The target was a PilZ domain-containing protein from Acidobacteriota.

Target sequence: MTMQSPANTRRWPRYPVNLPVSILLCDGPKEKHVSGLGIEISEGGMSLYAGIPLQPGDLTEIEFSQPHHARITAVVRNRTGYWFGLEFISRLLS

Starting antibody Fv, numbered sequentially along each chain: VH: QVQLVQSGAELKKPGSSVKVSCKASGYTFTDYSMNWVKQAPGQGLEWIGRIDPGDGDTHYNQDFKDKATLTVDKSTNTAYMELSSLRSEDTAVYYCARGLTRYIGDWGQGTLVTVSS VL: DIQMTQSPSTLSASVGDRVTITCKASENISYFLSWYQQKPGKAPKLLIYGAKILETGVPSRFSGSGSGTDFTLTISSLQPDDFATYYCGQKSKGEFTFGQGTKVEVK

The two are predicted to dock like this:
Amino acid sequence: MTMQSPANTRRWPRYPVNLPVSILLCDGPKEKHVSGLGIEISEGGMSLYAGIPLQPGDLTEIEFSQPHHARITAVVRNRTGYWFGLEFISRLLS
Amino acid sequence: QVQLVQSGAELKKPGSSVKVSCKASGYTFTDYSMNWVKQAPGQGLEWIGRIDPGDGDTHYNQDFKDKATLTVDKSTNTAYMELSSLRSEDTAVYYCARGLTRYIGDWGQGTLVTVSS
Amino acid sequence: DIQMTQSPSTLSASVGDRVTITCKASENISYFLSWYQQKPGKAPKLLIYGAKILETGVPSRFSGSGSGTDFTLTISSLQPDDFATYYCGQKSKGEFTFGQGTKVEVK
Repeated sequence: MTMQSPANTRRWPRYPVNLPVSILLCDGPKEKHVSGLGIEISEGGMSLYAGIPLQPGDLTEIEFSQPHHARITAVVRNRTGYWFGLEFISRLLS
Repeated sequence: QVQLVQSGAELKKPGSSVKVSCKASGYTFTDYSMNWVKQAPGQGLEWIGRIDPGDGDTHYNQDFKDKATLTVDKSTNTAYMELSSLRSEDTAVYYCARGLTRYIGDWGQGTLVTVSS
Repeated sequence: DIQMTQSPSTLSASVGDRVTITCKASENISYFLSWYQQKPGKAPKLLIYGAKILETGVPSRFSGSGSGTDFTLTISSLQPDDFATYYCGQKSKGEFTFGQGTKVEVK
């Protein structure tokens, strides 16, 4: 797995993964979580499959434990059916 | 590209009702919530509630649940807010606004509702 | 209900000034804060969402920062077009709440 590259001033390297994720769908007093599958990750974002009602521009939180436990706020940038491209608002290692 | 066009100003008597419309264009109407916001003269913004046009589900600010009724017409991409039992404190500009999960994006131009005897 | 407290309520400034407006949430709202600009007689306009993401078409002199409970909107060099009222808003747990507003006016 390639970590951060010298070109990180422009883009982050992307890694194919098979990463179980939990997607927060809190729109009420209780948190609701839906399972999803991350298929590509970088320091700046992730793509994943999930049965979630999110649209481009929506904000959410993604939680996963591999390679390290992380809880990250992200914005949906693209959607095709059950596939979602997300951009992280917080840094993956921050 | 996204446009929300609201119906015109209303002058109403106390005790009556009013129905404000908001016609949406430039996006898939059923993919985003429609929100309504009150702004009384010289005051800040107060969220009234939202409606999800796909299934008609609604969520109201508790202060407005006995005052406002939100509906949609999916065939015309139009959202409606009805205010009942109008009183002088209901005088305000009312906005419709397209919602995303955690914020409001696009706003209509506003509809002035004036309640006077 | 999550309370949003803005400060200051009114701010007098000159063209070219650096302007800072703060917004404090009564509980943790993560990054789920947005900033709106409203000019007299006009609808509010989204400036920033996700605490720090500029909406398309918003000038780069606007920036947002913060997470959790403390948030800041900064205008790096105030322009004549920036005299307006600014609101923060949050929706972290279903209900949408706004700060009371900050009026930025000519000094």

All structures and binding effects here were computed, and none was measured experimentally.

Trial 1 made VH L100->K, in CDR-H3, and was predicted to leave the interaction with the target about the same. The leucine had rested against target G57 and D58. The lysine kept only G57 and formed no salt bridge with the nearby aspartate. VH T101 gained a backbone hydrogen bond with target L59, and VL Y49 also reached L59, perhaps offsetting the loss. The starting design remained the running best.

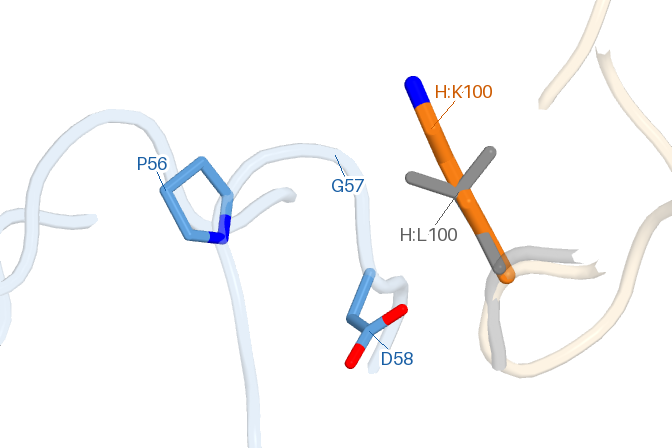
VH L100->K beside target P56, G57 and D58, with the old side chain gray, the new one orange and target residues blue. In every panel, a dashed line is a polar contact in that particular model; some don't hold up in repeat predictions, and the text doesn't count them.

In trial 2, VH Y32->L + VL K91->P was predicted to be detrimental to binding. The CDR-H1 tyrosine had packed against target Q55, and the CDR-L3 lysine had paired with target D27. Neither replacement held a steady contact. VH D31 also left Q55, and VH R50 lost its salt bridge to D27. Loosening both sites probably explained the decline, and the pair was dropped.

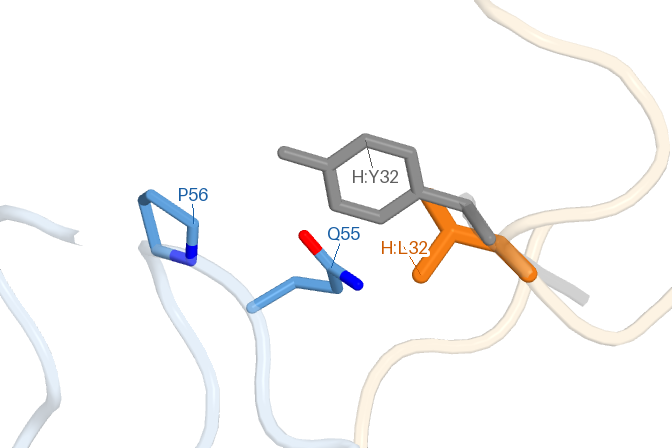
VH Y32->L with target Q55 and P56.

Trial 3, VH R50->Y + VL K52->V, made the binder no better or worse at holding the target, according to the prediction. In CDR-H2, the tyrosine gave up the arginine's salt bridge to target D27. In CDR-L2, the lysine had packed on target I89 and hydrogen-bonded to its backbone, whereas valine only grazed it. VL S30 also lost its bond to target T73, and VL Y31 left target S90. The contacts did not explain why these losses cost so little. The running best was unchanged.

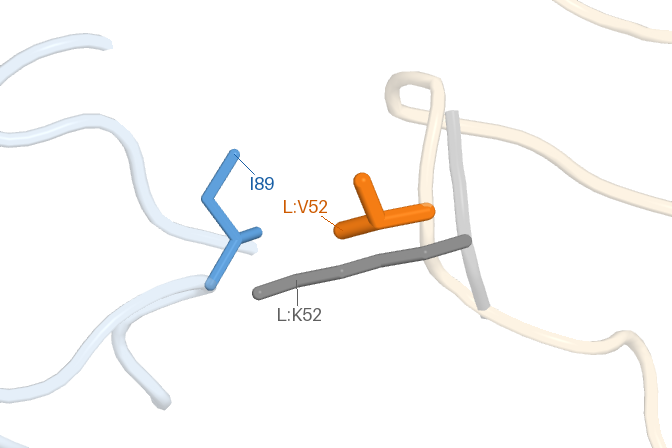
VL K52->V with target I89.

Trial 4 tried VH D31->Y + VH Y103->F, which greatly weakened the predicted interaction. No reliable bound structure emerged. VH D31 had lain against target Q55, while VH Y103 had covered target G57 and L59 and hydrogen-bonded to the G57 backbone. Phenylalanine lacks the hydroxyl for that bond, but the extra bulk at VH 31 could also have been responsible. Neither edit was kept.

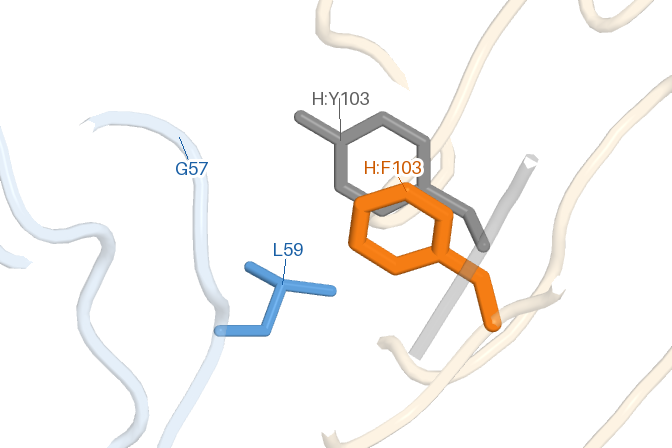
VH Y103->F with target G57 and L59.

In trial 5, VL Y31->G + VL G94->P was predicted to be strongly detrimental to binding and was discarded. The CDR-L1 tyrosine had spanned target T73, I89 and S90, and glycine made no lasting contact. VL S30 lost its hydrogen bonds to target E61 and T73, as did VL K52 to target I89. In CDR-L3, the proline settled against target G28 and P29, where glycine had only brushed D27 and G28. VL F32 also reached target L24, and VL Y49 reached L59. These gains apparently could not replace the patch around the tyrosine.

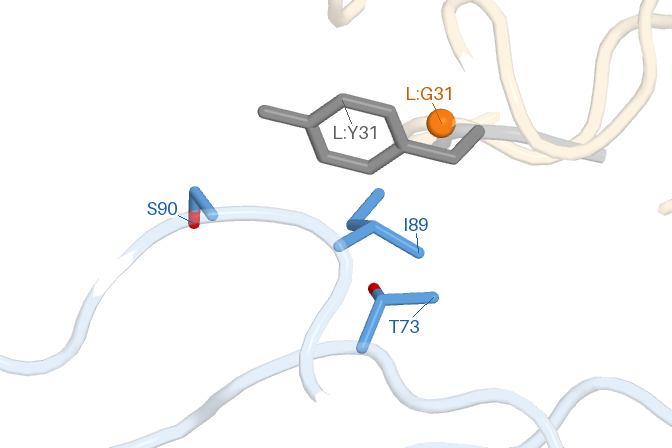
VL Y31->G with target T73, I89 and S90.

Trial 6, VH D31->E, left the predicted hold on the target about the same. Glutamate packed against target Q55 as aspartate had. The longer side chain kept the charge and found no new partner, so this site seemed indifferent between the two acids. The starting design stayed the running best.

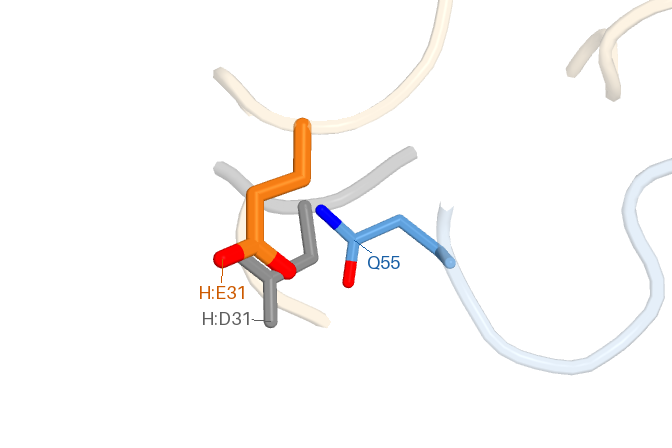
VH D31->E with target Q55.

Trial 7 combined VL F32->Y + VL G50->S and greatly weakened the modelled interaction, leaving no trustworthy pose. The phenylalanine had sat against target L59, E61 and T73, and the CDR-L2 glycine had lightly touched target L59 and I89. Both edits added a hydroxyl near hydrophobic target side chains, where there may have been no room or bonding partner for it. Both were dropped.

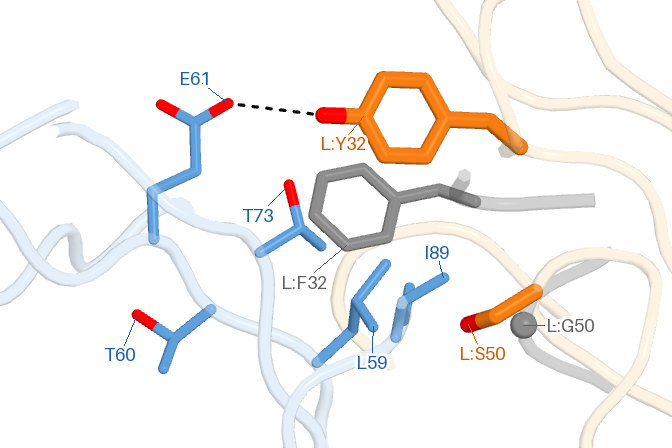
VL F32->Y + VL G50->S with target L59, T60, E61, T73 and I89.

In trial 8, VH T101->I + VL S30->W was predicted to be very damaging to binding, and the complex could not be placed with confidence. The threonine had packed on target D58 and hydrogen-bonded to it through both side chain and backbone. The serine had bonded to target E61 and T73. Each edit exchanged a hydroxyl for a larger, hydrophobic group, and this trial alone could not separate their effects. The pair was rejected.

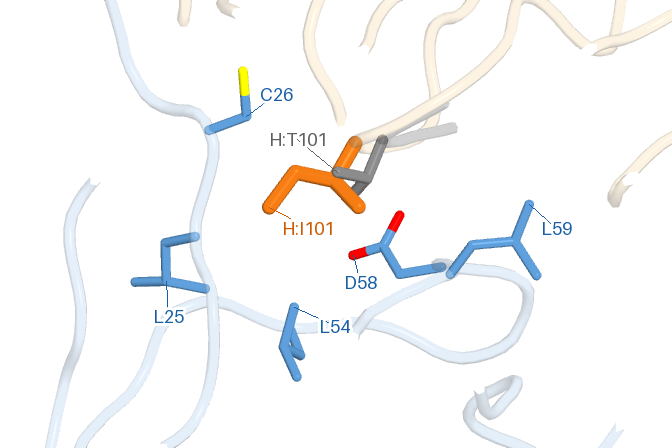
VH T101->I with target L25, C26, L54, D58 and L59.

Trial 9, VH R50->Y + VH Y103->D, made the binder far worse at holding the target in the prediction, again without a dependable pose. The edits removed the arginine that paired with target D27 and the ring that covered target G57 and L59. Since VH R50->Y had been tolerated within the trial 3 pair, suspicion fell on the aspartate, which offered little packing surface and put a negative charge near target D58. The running best stood.

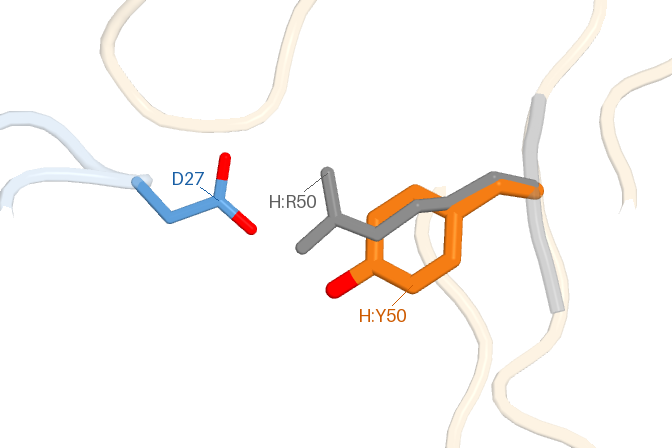
VH R50->Y near target D27, with the variant laid onto the earlier design's pose.

Trial 10 made VH T101->I alone, and it strengthened the predicted interaction. Isoleucine gave up the side-chain hydrogen bond to target D58 but kept the backbone bond and the packing, and added a backbone-to-backbone bond with target L59. Next door, VH R102 gained hydrogen bonds to the backbones of target L24 and L59. CDR-H3 appeared to sit better against this target strand. The result also implicated VL S30->W in trial 8, alone or in combination. This design became the running best.

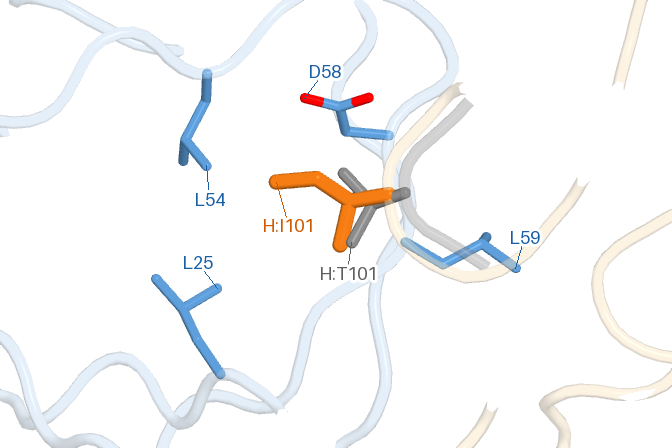
VH T101->I with target L25, L54, D58 and L59.

In trial 11, VL G50->F + VL K52->L was predicted to be highly detrimental to binding and gave no credible complex. The glycine had lain close to target L59 and I89, and leucine could not reproduce the lysine's hydrogen bond to the I89 backbone. That bond had been lost without evident cost in trial 3, so crowding by the new ring seemed the likelier cause, consistent with trial 7. Neither edit was carried forward.

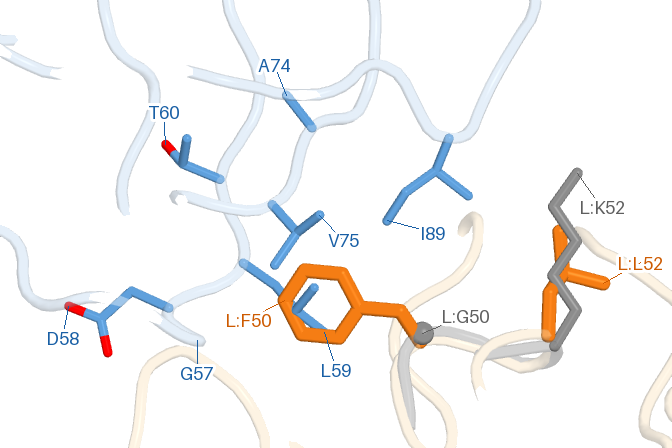
VL G50->F + VL K52->L laid onto the earlier design's pose, with target G57, D58, L59, T60, A74, V75 and I89.

Trial 12, VH Y32->N + VH I101->F, left the binder with a much poorer predicted hold and was set aside. Asparagine lost the tyrosine's contact with target Q55. Phenylalanine spread across target L24, L25, C26, D27 and D58 and kept the backbone bond to D58, while VL K91 formed a salt bridge with D27. However, the backbone pairing with target L59 disappeared, along with the VH R102 bonds to L24 and L59. The rigid ring may have displaced the loop, though losing VH Y32 had also accompanied a decline in trial 2.

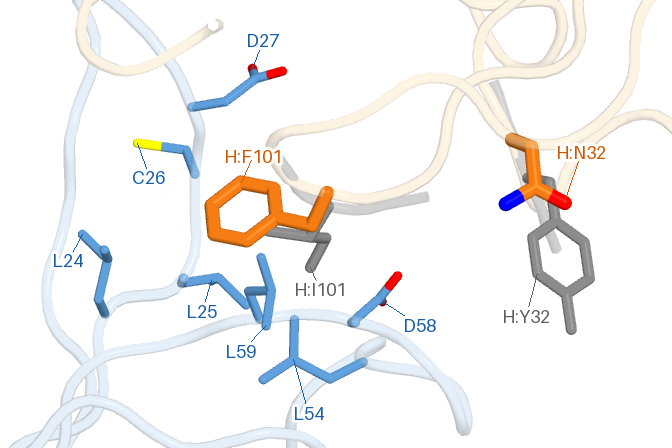
VH Y32->N + VH I101->F with target L24, L25, C26, D27, L54, D58 and L59.

Trial 13 made VH R102->G + VL I53->L, which strengthened the modelled interaction. Glycine surrendered the arginine's bonds to the target L24 and L59 backbones and only skimmed L59. In CDR-L2, leucine covered target V75 and I89 as isoleucine had. Elsewhere, VH R50 bonded to the backbone of target D27 and VL G94 to that of target G28, while VL F32 left target T73. Removing the long arginine may have let the target's D27 loop settle closer, but the contacts did not clearly credit either edit. Both entered the running best.

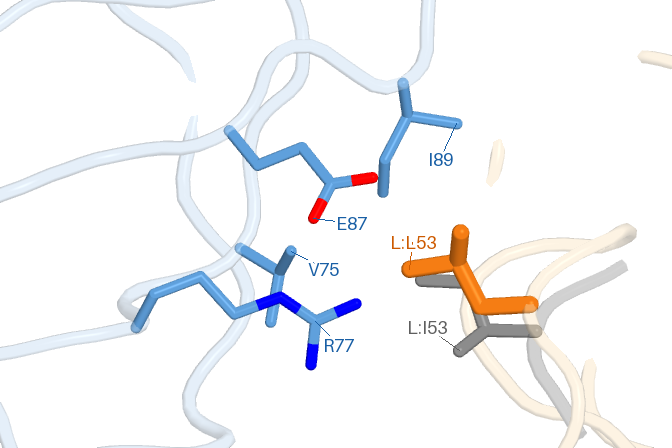
VL I53->L with target V75, R77, E87 and I89.

In trial 14, VH Y103->N + VL S30->D was predicted to be severely detrimental to binding, with no convincing pose. Asparagine removed the ring that had lain on target G57 and L59. Aspartate replaced the serine bonded to target E61 and T73, plausibly setting like charges against each other at E61. Either change might have sufficed, and the running best was retained.

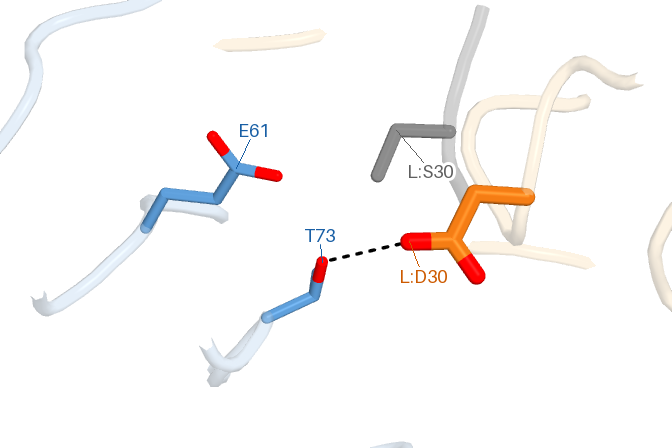
VL S30->D with target E61 and T73.

Trial 15, VH I101->K + VL S92->Y, made the binder better at holding the target, according to the prediction. Lysine preserved the backbone bonds to target D58 and L59 and packed on D27, L54 and D58. Its amine formed salt bridges with both aspartates and a hydrogen bond to the target P53 backbone, a natural fit for a long, flexible cation. In CDR-L3, serine had scarcely reached target C26, whereas tyrosine packed on target L24 and E61 and hydrogen-bonded to E61. VH Y32 gained a bond to the target P56 backbone and VL F32 added target T60 and T73, although VL G94 lost its bond to G28. Both edits plausibly contributed, and both were kept.

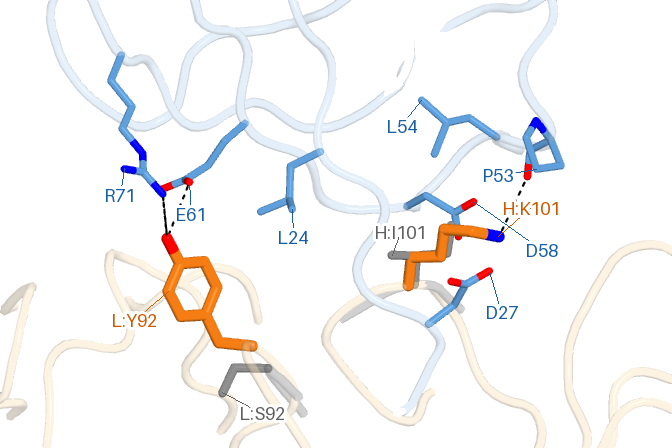
VH I101->K + VL S92->Y with target L24, D27, P53, L54, D58, E61 and R71.

The trial 15 design was the best overall, with a confidently modelled interface and far better predicted binding than the start. Its net changes were VH T101->K + VH R102->G + VL I53->L + VL S92->Y.

Final sequence: VH: QVQLVQSGAELKKPGSSVKVSCKASGYTFTDYSMNWVKQAPGQGLEWIGRIDPGDGDTHYNQDFKDKATLTVDKSTNTAYMELSSLRSEDTAVYYCARGLKGYIGDWGQGTLVTVSS VL: DIQMTQSPSTLSASVGDRVTITCKASENISYFLSWYQQKPGKAPKLLIYGAKLLETGVPSRFSGSGSGTDFTLTISSLQPDDFATYYCGQKYKGEFTFGQGTKVEVK

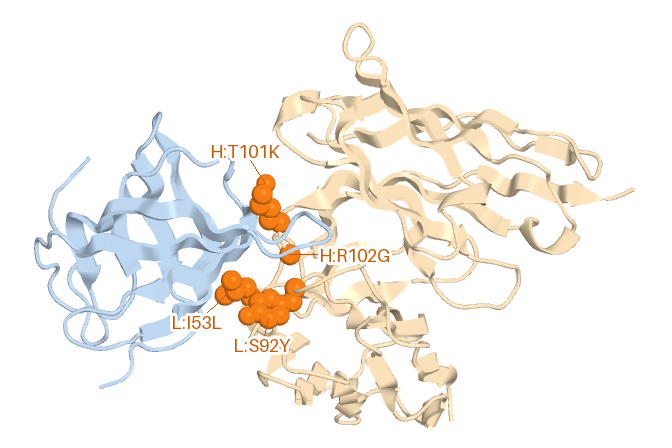
The whole final complex, with the target pale blue, the binder pale orange and side chains that differ from the start shown as orange spheres.

Overall, the predictions favored a CDR-H3 whose backbone paired with target D58 and L59, with a lysine at VH 101 reaching between target D27 and D58. Isoleucine was the only edit there tested alone, and it also helped. Glycine sufficed at VH 102. Aromatic side chains carried much of the remaining interface: VH Y103 on target G57 and L59, VH Y32 on Q55, VL Y31 on T73, I89 and S90, VL F32 on L59, E61 and T73, and VL Y92 on L24 and E61. The favored designs also had a small, neutral hydrogen-bond donor at VL 30, glycine at VL 50, an aliphatic residue at VL 53 over target V75 and I89, and VL Y49 bonded to target R77.

The predictions disfavored designs that replaced VH Y32, VH Y103, VL Y31 or VL F32, enlarged VL G50, put bulk or negative charge at VL 30, or placed phenylalanine at VH 101. Each of those warnings came from paired edits, so individual blame remained an inference.